A lysine in a loop of Blattabacterium thioredoxin marked one side of this site, beside helices carrying both charged and hydrophobic side chains. The binder was a nanobody, and I number each chain sequentially rather than by an antibody scheme. All structures and binding effects were computed, not measured.

Target: MLQEINDGNFEKLISESKNPVMVDFWAPWCAPCRALSILLEEIFSEYHTKVSVFKLNVDNNPKISSKYGIRSIPTMIFFKNGKKKDLHIGILSKEDIRKKLDALIVT

Starting nanobody: QLQLVESGGGLVQAGGSMRLSCAASGTIDGFIVGWHRQAPGKQRELVAKIAKGFTYYDDSVKGRFTISRDNTKNTVYLQMNSLKVEDTAVYYCAAERIYGGGEEYWGQGTQVTVSS

A model of the two together, with the target as the first chain:
């Protein structure tokens, strides 16, 4: 199960992570978000020693959602060394998510 | 157990070129393979790595070093051009599993000495 994060712990988790981080911005009412979550569970089982994967519910976390200008969901933001490296709006195939994670890990 | 054997090191004059090889005892598919180096009195540092068509280079070697792999030979190469005295170090090959448990394997290293 992917870890939920919130306005209170987001900055610490991003800044202190040794691994690259991917955050899935979502909400329970969002059907494409729920489909993406299924893919992300499988991807996390593959990448758990190399990437941290978190979810942030936008309904409950307006501070971080506003900070990153989240206007539609799902949105994935990719961080490395505490810095935003990539952003994707909408769903992606499993293969395209893997490509983004591989690039994030290697580069 | 994946075993890694480095070769190709030696003595070279500044401005010269050298190619290091890292031969693996089995498939390197599914691994990030990289070169690290350790100069006397310094910490080991990542030089370059390759996986899944992506590469990384430390800023100190960018434009001079090229990492590549030959999957049919389970071998990774480091082509080093425009060598500087500062590149003098023991160069180590390391392989790190991308998926699953994250196993990491290291070679014994090969000495590269760049003379002025």
């Amino acid at each position: 199960m992917l870890q939920e994060i919130n306005d209170g712990n987001f900055e610490k988790l991003i800044s202190e992570s040794k691994n690259p981080v991917m955050v899935d911005f979502w909400a329970p009412w969002c059907a494409p978000c729920r489909a993406l979550s299924i893919l992300l569970e499988e991807i996390f089982s593959e990448y758990h020693t190399k990437v941290s994967v978190f979810k942030l519910n936008v309904d409950n976390n307006p501070k971080i959602s506003s900070k990153y200008g989240i206007r539609s969901i799902p949105t994935m933001i990719f961080f490395k060394n505490g810095k935003k490296k990539d952003l994707h709006i909408g769903i992606l195939s499993k293969e395209d998510i893997r490509k983004k994670l591989d690039a994030l890990i290697v580069t | 157990q994946l075993q890694l054997v480095e070769s190709g090191g030696g003595l070279v004059q500044a401005g010269g070129s050298m190619r290091l090889s890292c031969a693996a005892s089995g498939t390197i598919d599914g691994f990030i393979v990289g070169w690290h180096r350790q100069a006397p009195g310094k910490q080991r540092e990542l030089v370059a790595k390759i996986a899944k068509g992506f590469t990384y280079y430390d800023d100190s070697v960018k434009g001079r070093f090229t990492i590549s792999r030959d999957n049919t030979k389970n071998t990774v190469y480091l082509q080093m051009n425009s060598l500087k005295v500062e590149d003098t170090a023991v160069y180590y090959c390391a392989a790190e599993r991308i998926y699953g448990g994250g196993e990491e394997y290291w070679g014994q290293g090969t000495q590269v000495t760049v003379s002025s």

That lysine, target Lys50, formed a salt bridge with Glu96 in the binder's CDR3 loop, whose backbone also hydrogen-bonded to target Glu46, Thr49 and Lys50. In CDR2, Phe54 lay against target Asp102, Ala103 and Val106, while Lys49 bonded to the backbone of target Ile105.

## Candidate 1: positions 97 and 102

In this model, arginine 97 to glutamate with glycine 102 to aspartate appeared to leave the binder far worse at binding. Arg97 had hydrogen-bonded through its backbone to target Lys50, and Gly102 had grazed target Thr49 and Lys50. The edited nanobody could not be placed reliably, so no new contacts explain the loss. The starting design remained the parent.

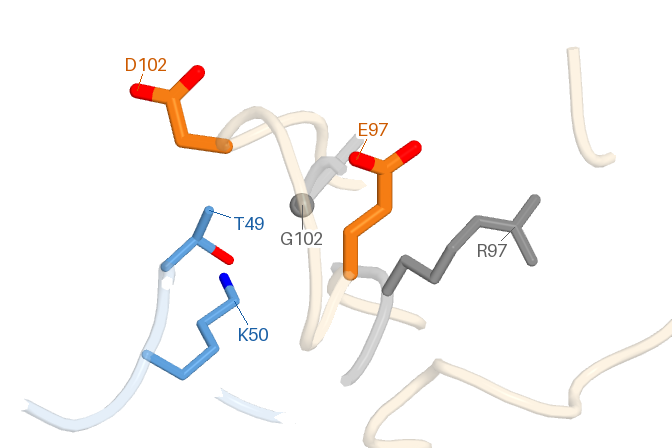
Arginine 97 to glutamate and glycine 102 to aspartate, with old side chains gray, new ones orange, and target Thr49 and Lys50 blue. Here and below, any dashes link polar atoms that lie close in one sampled model; only those that persist from model to model count as bonds in the text.

## Candidate 2: positions 53 and 99

Changing glycine 53 to glutamate and tyrosine 99 to arginine greatly helped predicted binding. Position 53, previously without a steady partner, gained a salt bridge to target Lys99. Binder Arg99 kept the tyrosine's contact with target Tyr47 and paired with Glu46, despite the target's positive Arg98 nearby. Binder Lys52 also traded packing on target Asp102 for a salt bridge. Better charge matching probably helped, though neither edit was isolated. This became the parent.

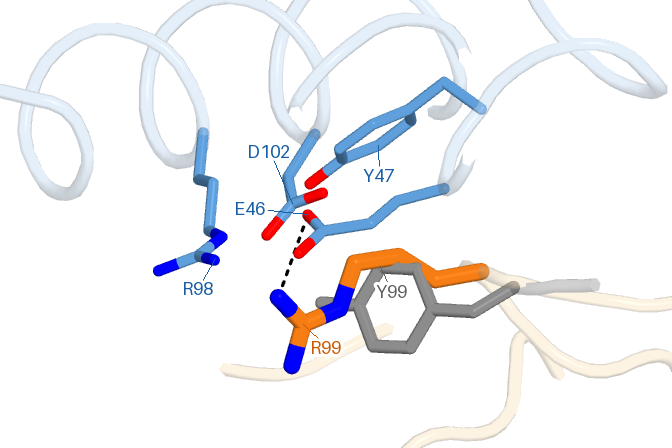
Tyrosine 99 to arginine beside target Glu46, Tyr47, Arg98 and Asp102.

## Candidate 3: positions 55 and 98

With threonine 55 to glutamate and isoleucine 98 to phenylalanine, the binder ended up binding far worse in the model. Thr55 had only brushed target Val106 and Thr107, and Ile98 had sat loosely among target Tyr47, Lys50, Asp102 and Ile105. No dependable complex emerged to show why, and the parent stayed.

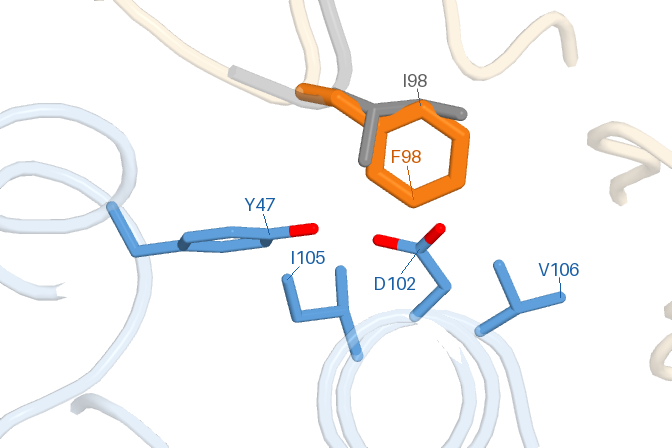
Isoleucine 98 to phenylalanine among target Tyr47, Asp102, Ile105 and Val106.

## Candidate 4: positions 98 and 99

Isoleucine 98 to valine with arginine 99 to lysine gave what was predicted to be a much poorer binder than the parent. Val98 rested on target Tyr47, and the new lysine reproduced arginine's contacts, including the salt bridge to target Glu46. The contacts do not explain such a loss from conservative edits, and neither was kept.

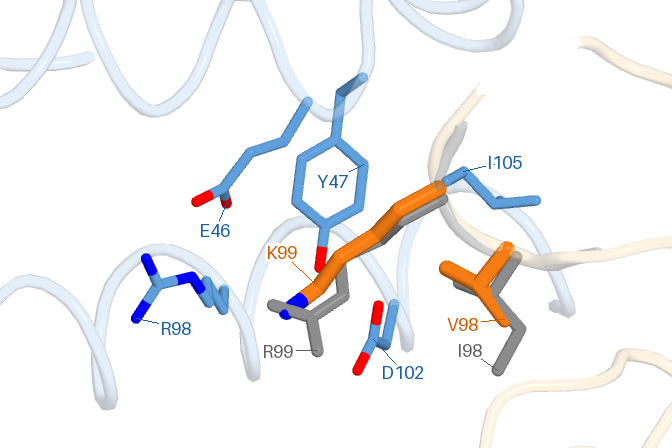
Arginine 99 to lysine and isoleucine 98 to valine near target Glu46, Tyr47 and Ile105.

## Candidate 5: positions 96 and 102

In this model, glutamate 96 to glycine with glycine 102 to aspartate appeared to weaken binding. Removing the glutamate erased its packing and salt bridge with target Lys50. The new aspartate hydrogen-bonded to target Thr49, and binder Ile32 and Gly101 picked up target Val106 and Lys50 respectively. I infer that these gains could not replace the charge pair. The parent was retained.

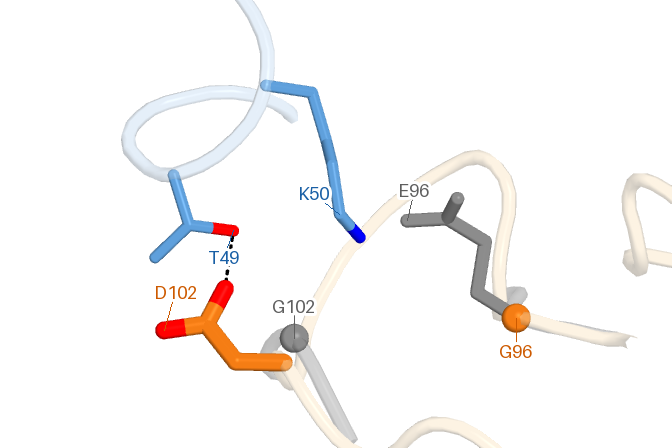
Glycine 102 to aspartate and glutamate 96 to glycine beside target Thr49 and Lys50.

## Candidate 6: positions 98 and 102

Changing isoleucine 98 to phenylalanine and glycine 102 to arginine badly hurt predicted binding. Both positions went from glancing to closer contact, the ring with target Asp102, Ile105 and Val106, and the arginine with target Thr49. However, binder Glu96 stopped packing against target Lys50, and binder Gly100 lost its backbone bond to target Thr49. The added bulk may have displaced CDR3, and both edits were dropped.

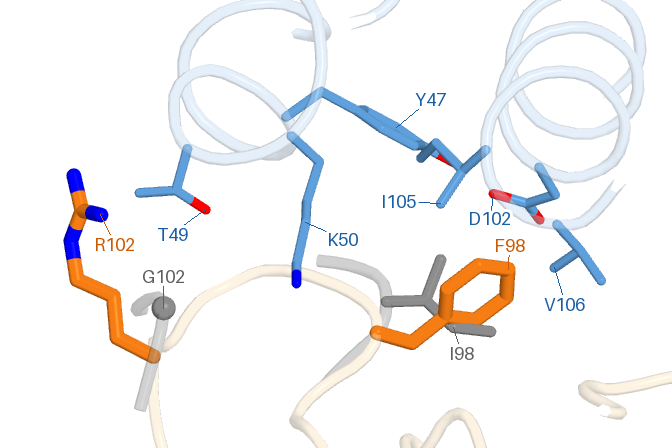
Isoleucine 98 to phenylalanine and glycine 102 to arginine with target Thr49, Lys50, Asp102, Ile105 and Val106.

## Candidate 7: positions 56 and 96

After tyrosine 56 to methionine and glutamate 96 to glutamine, modelled binding ended up far worse. Tyr56 had leaned on target Thr107, which methionine hardly reached. Gln96 still lay against target Lys50, but its neutral amide could not form the salt bridge. Either loss could have been responsible, and the parent stood.

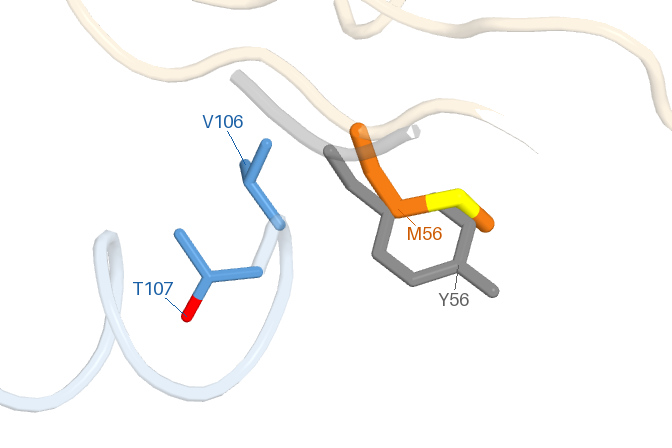
Tyrosine 56 to methionine beside target Val106 and Thr107.

## Candidate 8: positions 52 and 98

Lysine 52 to histidine with isoleucine 98 to leucine was predicted to be on par with the parent. Histidine replaced the salt bridge to target Asp102 with a hydrogen bond and packing, and leucine settled more closely against the same aspartate. The exchange seemed roughly even and was not carried forward.

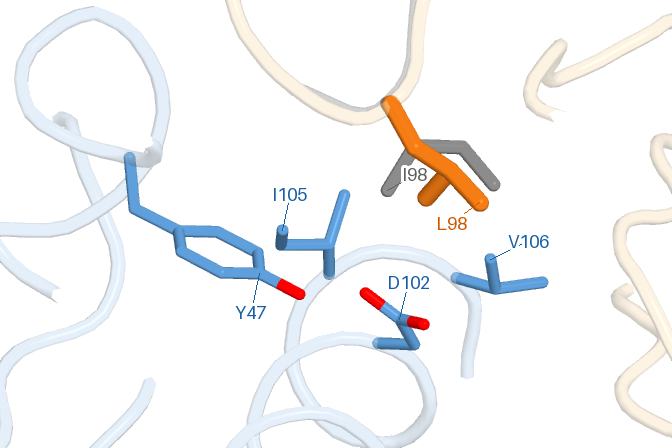
Isoleucine 98 to leucine among target Tyr47, Asp102, Ile105 and Val106.

## Candidate 9: positions 54 and 97

In this model, phenylalanine 54 to tryptophan with arginine 97 to tyrosine appeared to leave binding much weaker. Tryptophan covered the same target residues as phenylalanine, and Tyr97 kept the backbone bond to target Lys50. Binder Arg99 gained interactions, including a salt bridge to target Asp102, while binder Glu96 lost its packing on Lys50. That loss offers only a tentative explanation. The parent stayed.

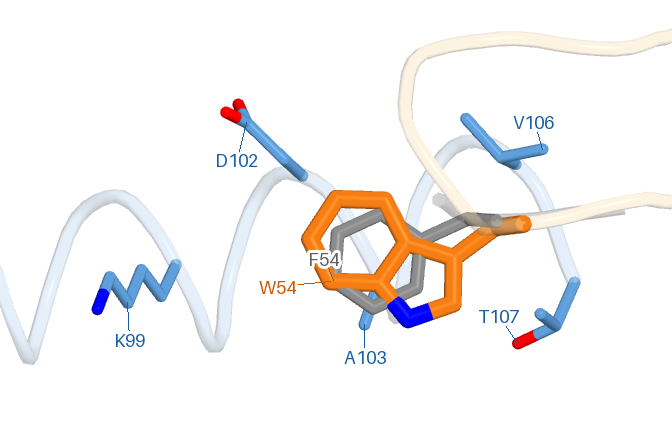
Phenylalanine 54 to tryptophan against target Lys99, Asp102, Ala103, Val106 and Thr107.

## Candidate 10: positions 51 and 100

Changing alanine 51 to phenylalanine and glycine 100 to tyrosine greatly helped computed binding. Alanine had scarcely reached target Val106, whereas the ring pressed against both it and Asp102. Tyr100 kept the backbone bond to target Glu46 and added packing there, though the bond to Thr49 disappeared. Binder Ile98 closed onto target Ile105, and binder Lys52 lost its salt bridge. The rings plausibly filled space the small residues had left empty, and both entered the new parent.

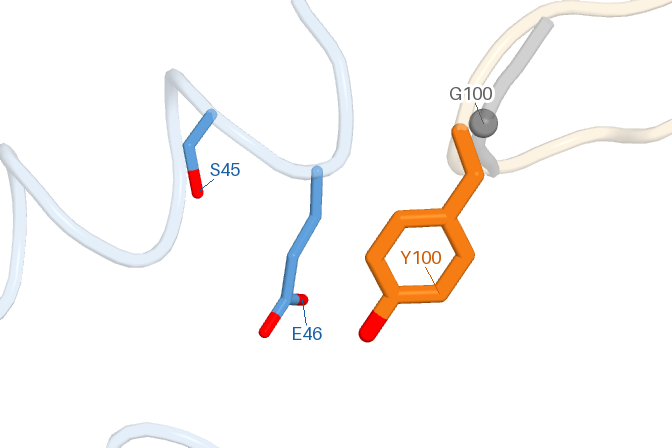
Glycine 100 to tyrosine beside target Ser45 and Glu46.

## Candidate 11: positions 29 and 99

With aspartate 29 to threonine and arginine 99 to tyrosine, the binder ended up binding worse in the model. Position 29, in CDR1, had no stable target contact either way. Tyr99 hydrogen-bonded to target Asp102 but gave up the salt bridge to Glu46, which I suspect outweighed the contacts gained elsewhere. Neither edit was kept.

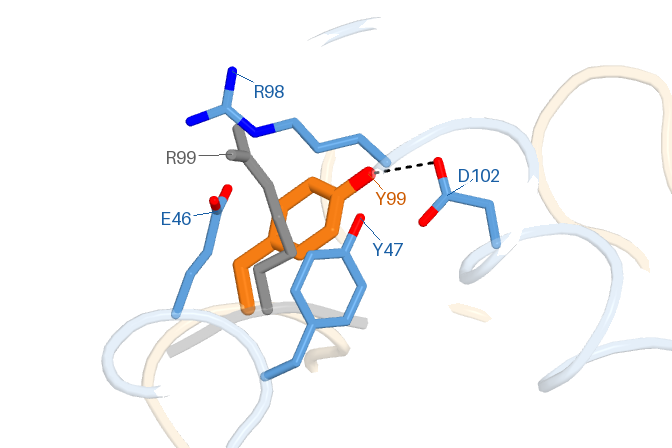
Arginine 99 to tyrosine near target Glu46, Tyr47, Arg98 and Asp102.

## Candidate 12: positions 99 and 100

Arginine 99 to glycine with tyrosine 100 to alanine made a far poorer predicted binder than the parent. These positions lost their packing on target Glu46 and Tyr47, along with the salt bridge and backbone bond to Glu46. The small replacements only skimmed the surface, suggesting that the larger side chains had helped seat the loop. The parent was retained.

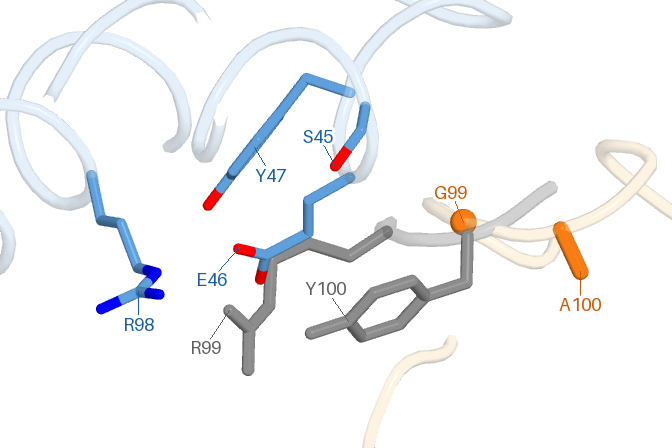
Arginine 99 to glycine and tyrosine 100 to alanine beside target Ser45, Glu46, Tyr47 and Arg98.

## Candidate 13: positions 96 and 100

In this model, glutamate 96 to aspartate with tyrosine 100 to histidine appeared to leave binding no better or worse. The shorter acid still paired with target Lys50, and histidine preserved the packing and backbone bond at target Glu46. An acid and a ring apparently sufficed here, but the parent did not change.

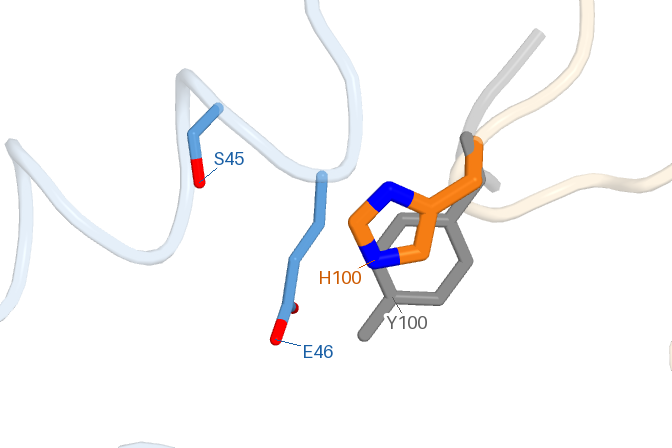
Tyrosine 100 to histidine beside target Ser45 and Glu46.

## Candidate 14: positions 54 and 55

Changing phenylalanine 54 to tyrosine and threonine 55 to asparagine was about neutral for predicted binding. The ring still covered target Asp102, Ala103, Val106 and Thr107, and position 55 remained peripheral. Target Lys99 lost both the ring contact and its salt bridge to binder Glu53, suggesting that the bridge was dispensable in this setting. The parent stood.

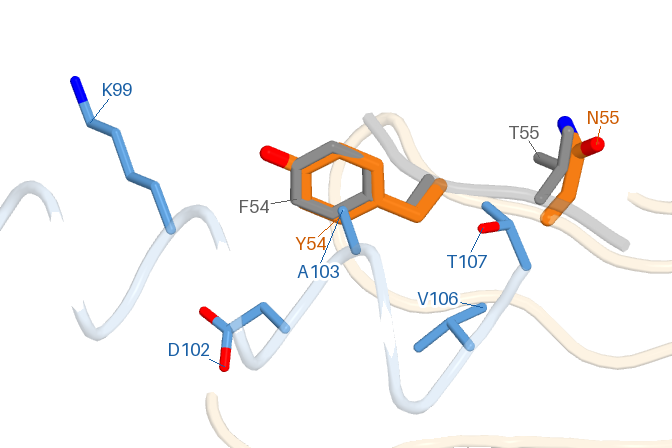
Phenylalanine 54 to tyrosine and threonine 55 to asparagine near target Lys99, Asp102, Ala103, Val106 and Thr107.

## Candidate 15: positions 98 and 101

After isoleucine 98 to arginine and glycine 101 to leucine, modelled binding ended up far worse. Ile98 had nestled against target Asp102 and Ile105, while Gly101 had just grazed target Thr49. A long, charged side chain may suit that partly hydrophobic spot poorly, but the binder's placement was too uncertain to tell. Both edits were dropped.

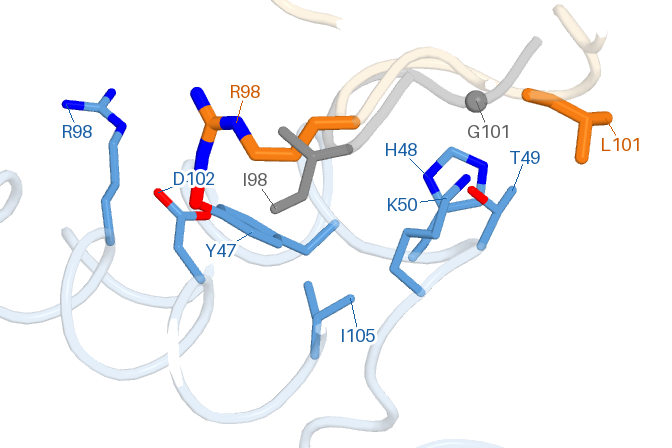
Isoleucine 98 to arginine and glycine 101 to leucine with target Tyr47, Thr49, Lys50, Asp102 and Ile105.

## Candidate 16: positions 51 and 100

Phenylalanine 51 to leucine with tyrosine 100 to histidine was predicted to bind far more poorly than the parent. Both replacements kept their target partners, but binder Phe54 lost its packing on target Thr107, and binder Ile98 shifted from target Asp102 toward Tyr47. Histidine had been tolerated in candidate 13, so I suspect the leucine, although no variant isolated it. The parent stayed.

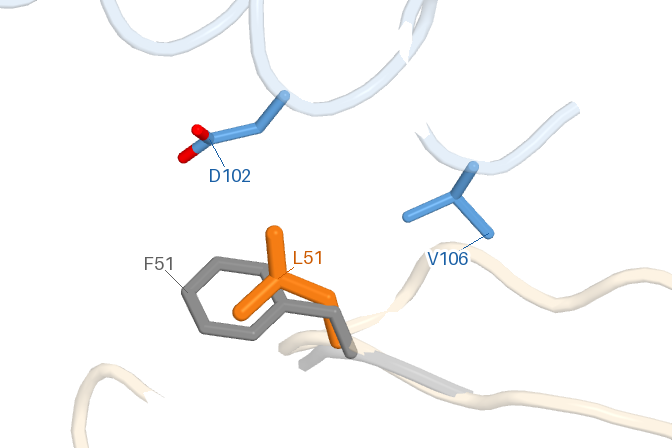
Phenylalanine 51 to leucine beside target Asp102 and Val106.

## What the predictions favor

Candidate 10 was the best design overall, with predicted binding far above that of the start. It carried alanine 51 to phenylalanine, glycine 53 to glutamate, tyrosine 99 to arginine and glycine 100 to tyrosine.

Final nanobody: QLQLVESGGGLVQAGGSMRLSCAASGTIDGFIVGWHRQAPGKQRELVAKIFKEFTYYDDSVKGRFTISRDNTKNTVYLQMNSLKVEDTAVYYCAAERIRYGGEEYWGQGTQVTVSS

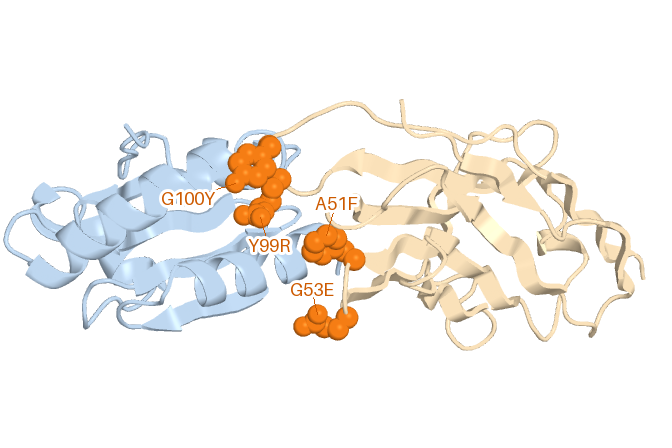
The final complex, with the target pale blue, the binder pale orange and side chains that differ from the start as orange spheres.

Because edits came in pairs, the preferences of single positions remain inferences. In CDR2, the predictions favor aromatic rings over target Asp102 and Val106: phenylalanine at 51, and phenylalanine or tyrosine at 54. Binder Lys49 and Tyr56 completed that patch, while the salt bridges from positions 52 and 53 seemed negotiable.

In CDR3, they favor an acid at 96 for target Lys50, isoleucine or perhaps leucine at 98, arginine at 99 for target Glu46 and Tyr47, and a ring at 100 against Glu46. Backbone hydrogen bonds from positions 97 and 100 also held this loop to the target.

They disfavor removing the charge at 96, replacing Arg97, putting phenylalanine or arginine at 98, and stripping the side chains from 99 and 100. Every candidate that replaced binder Gly102 also fared worse, and added contacts never made up for a loosened hold on target Lys50.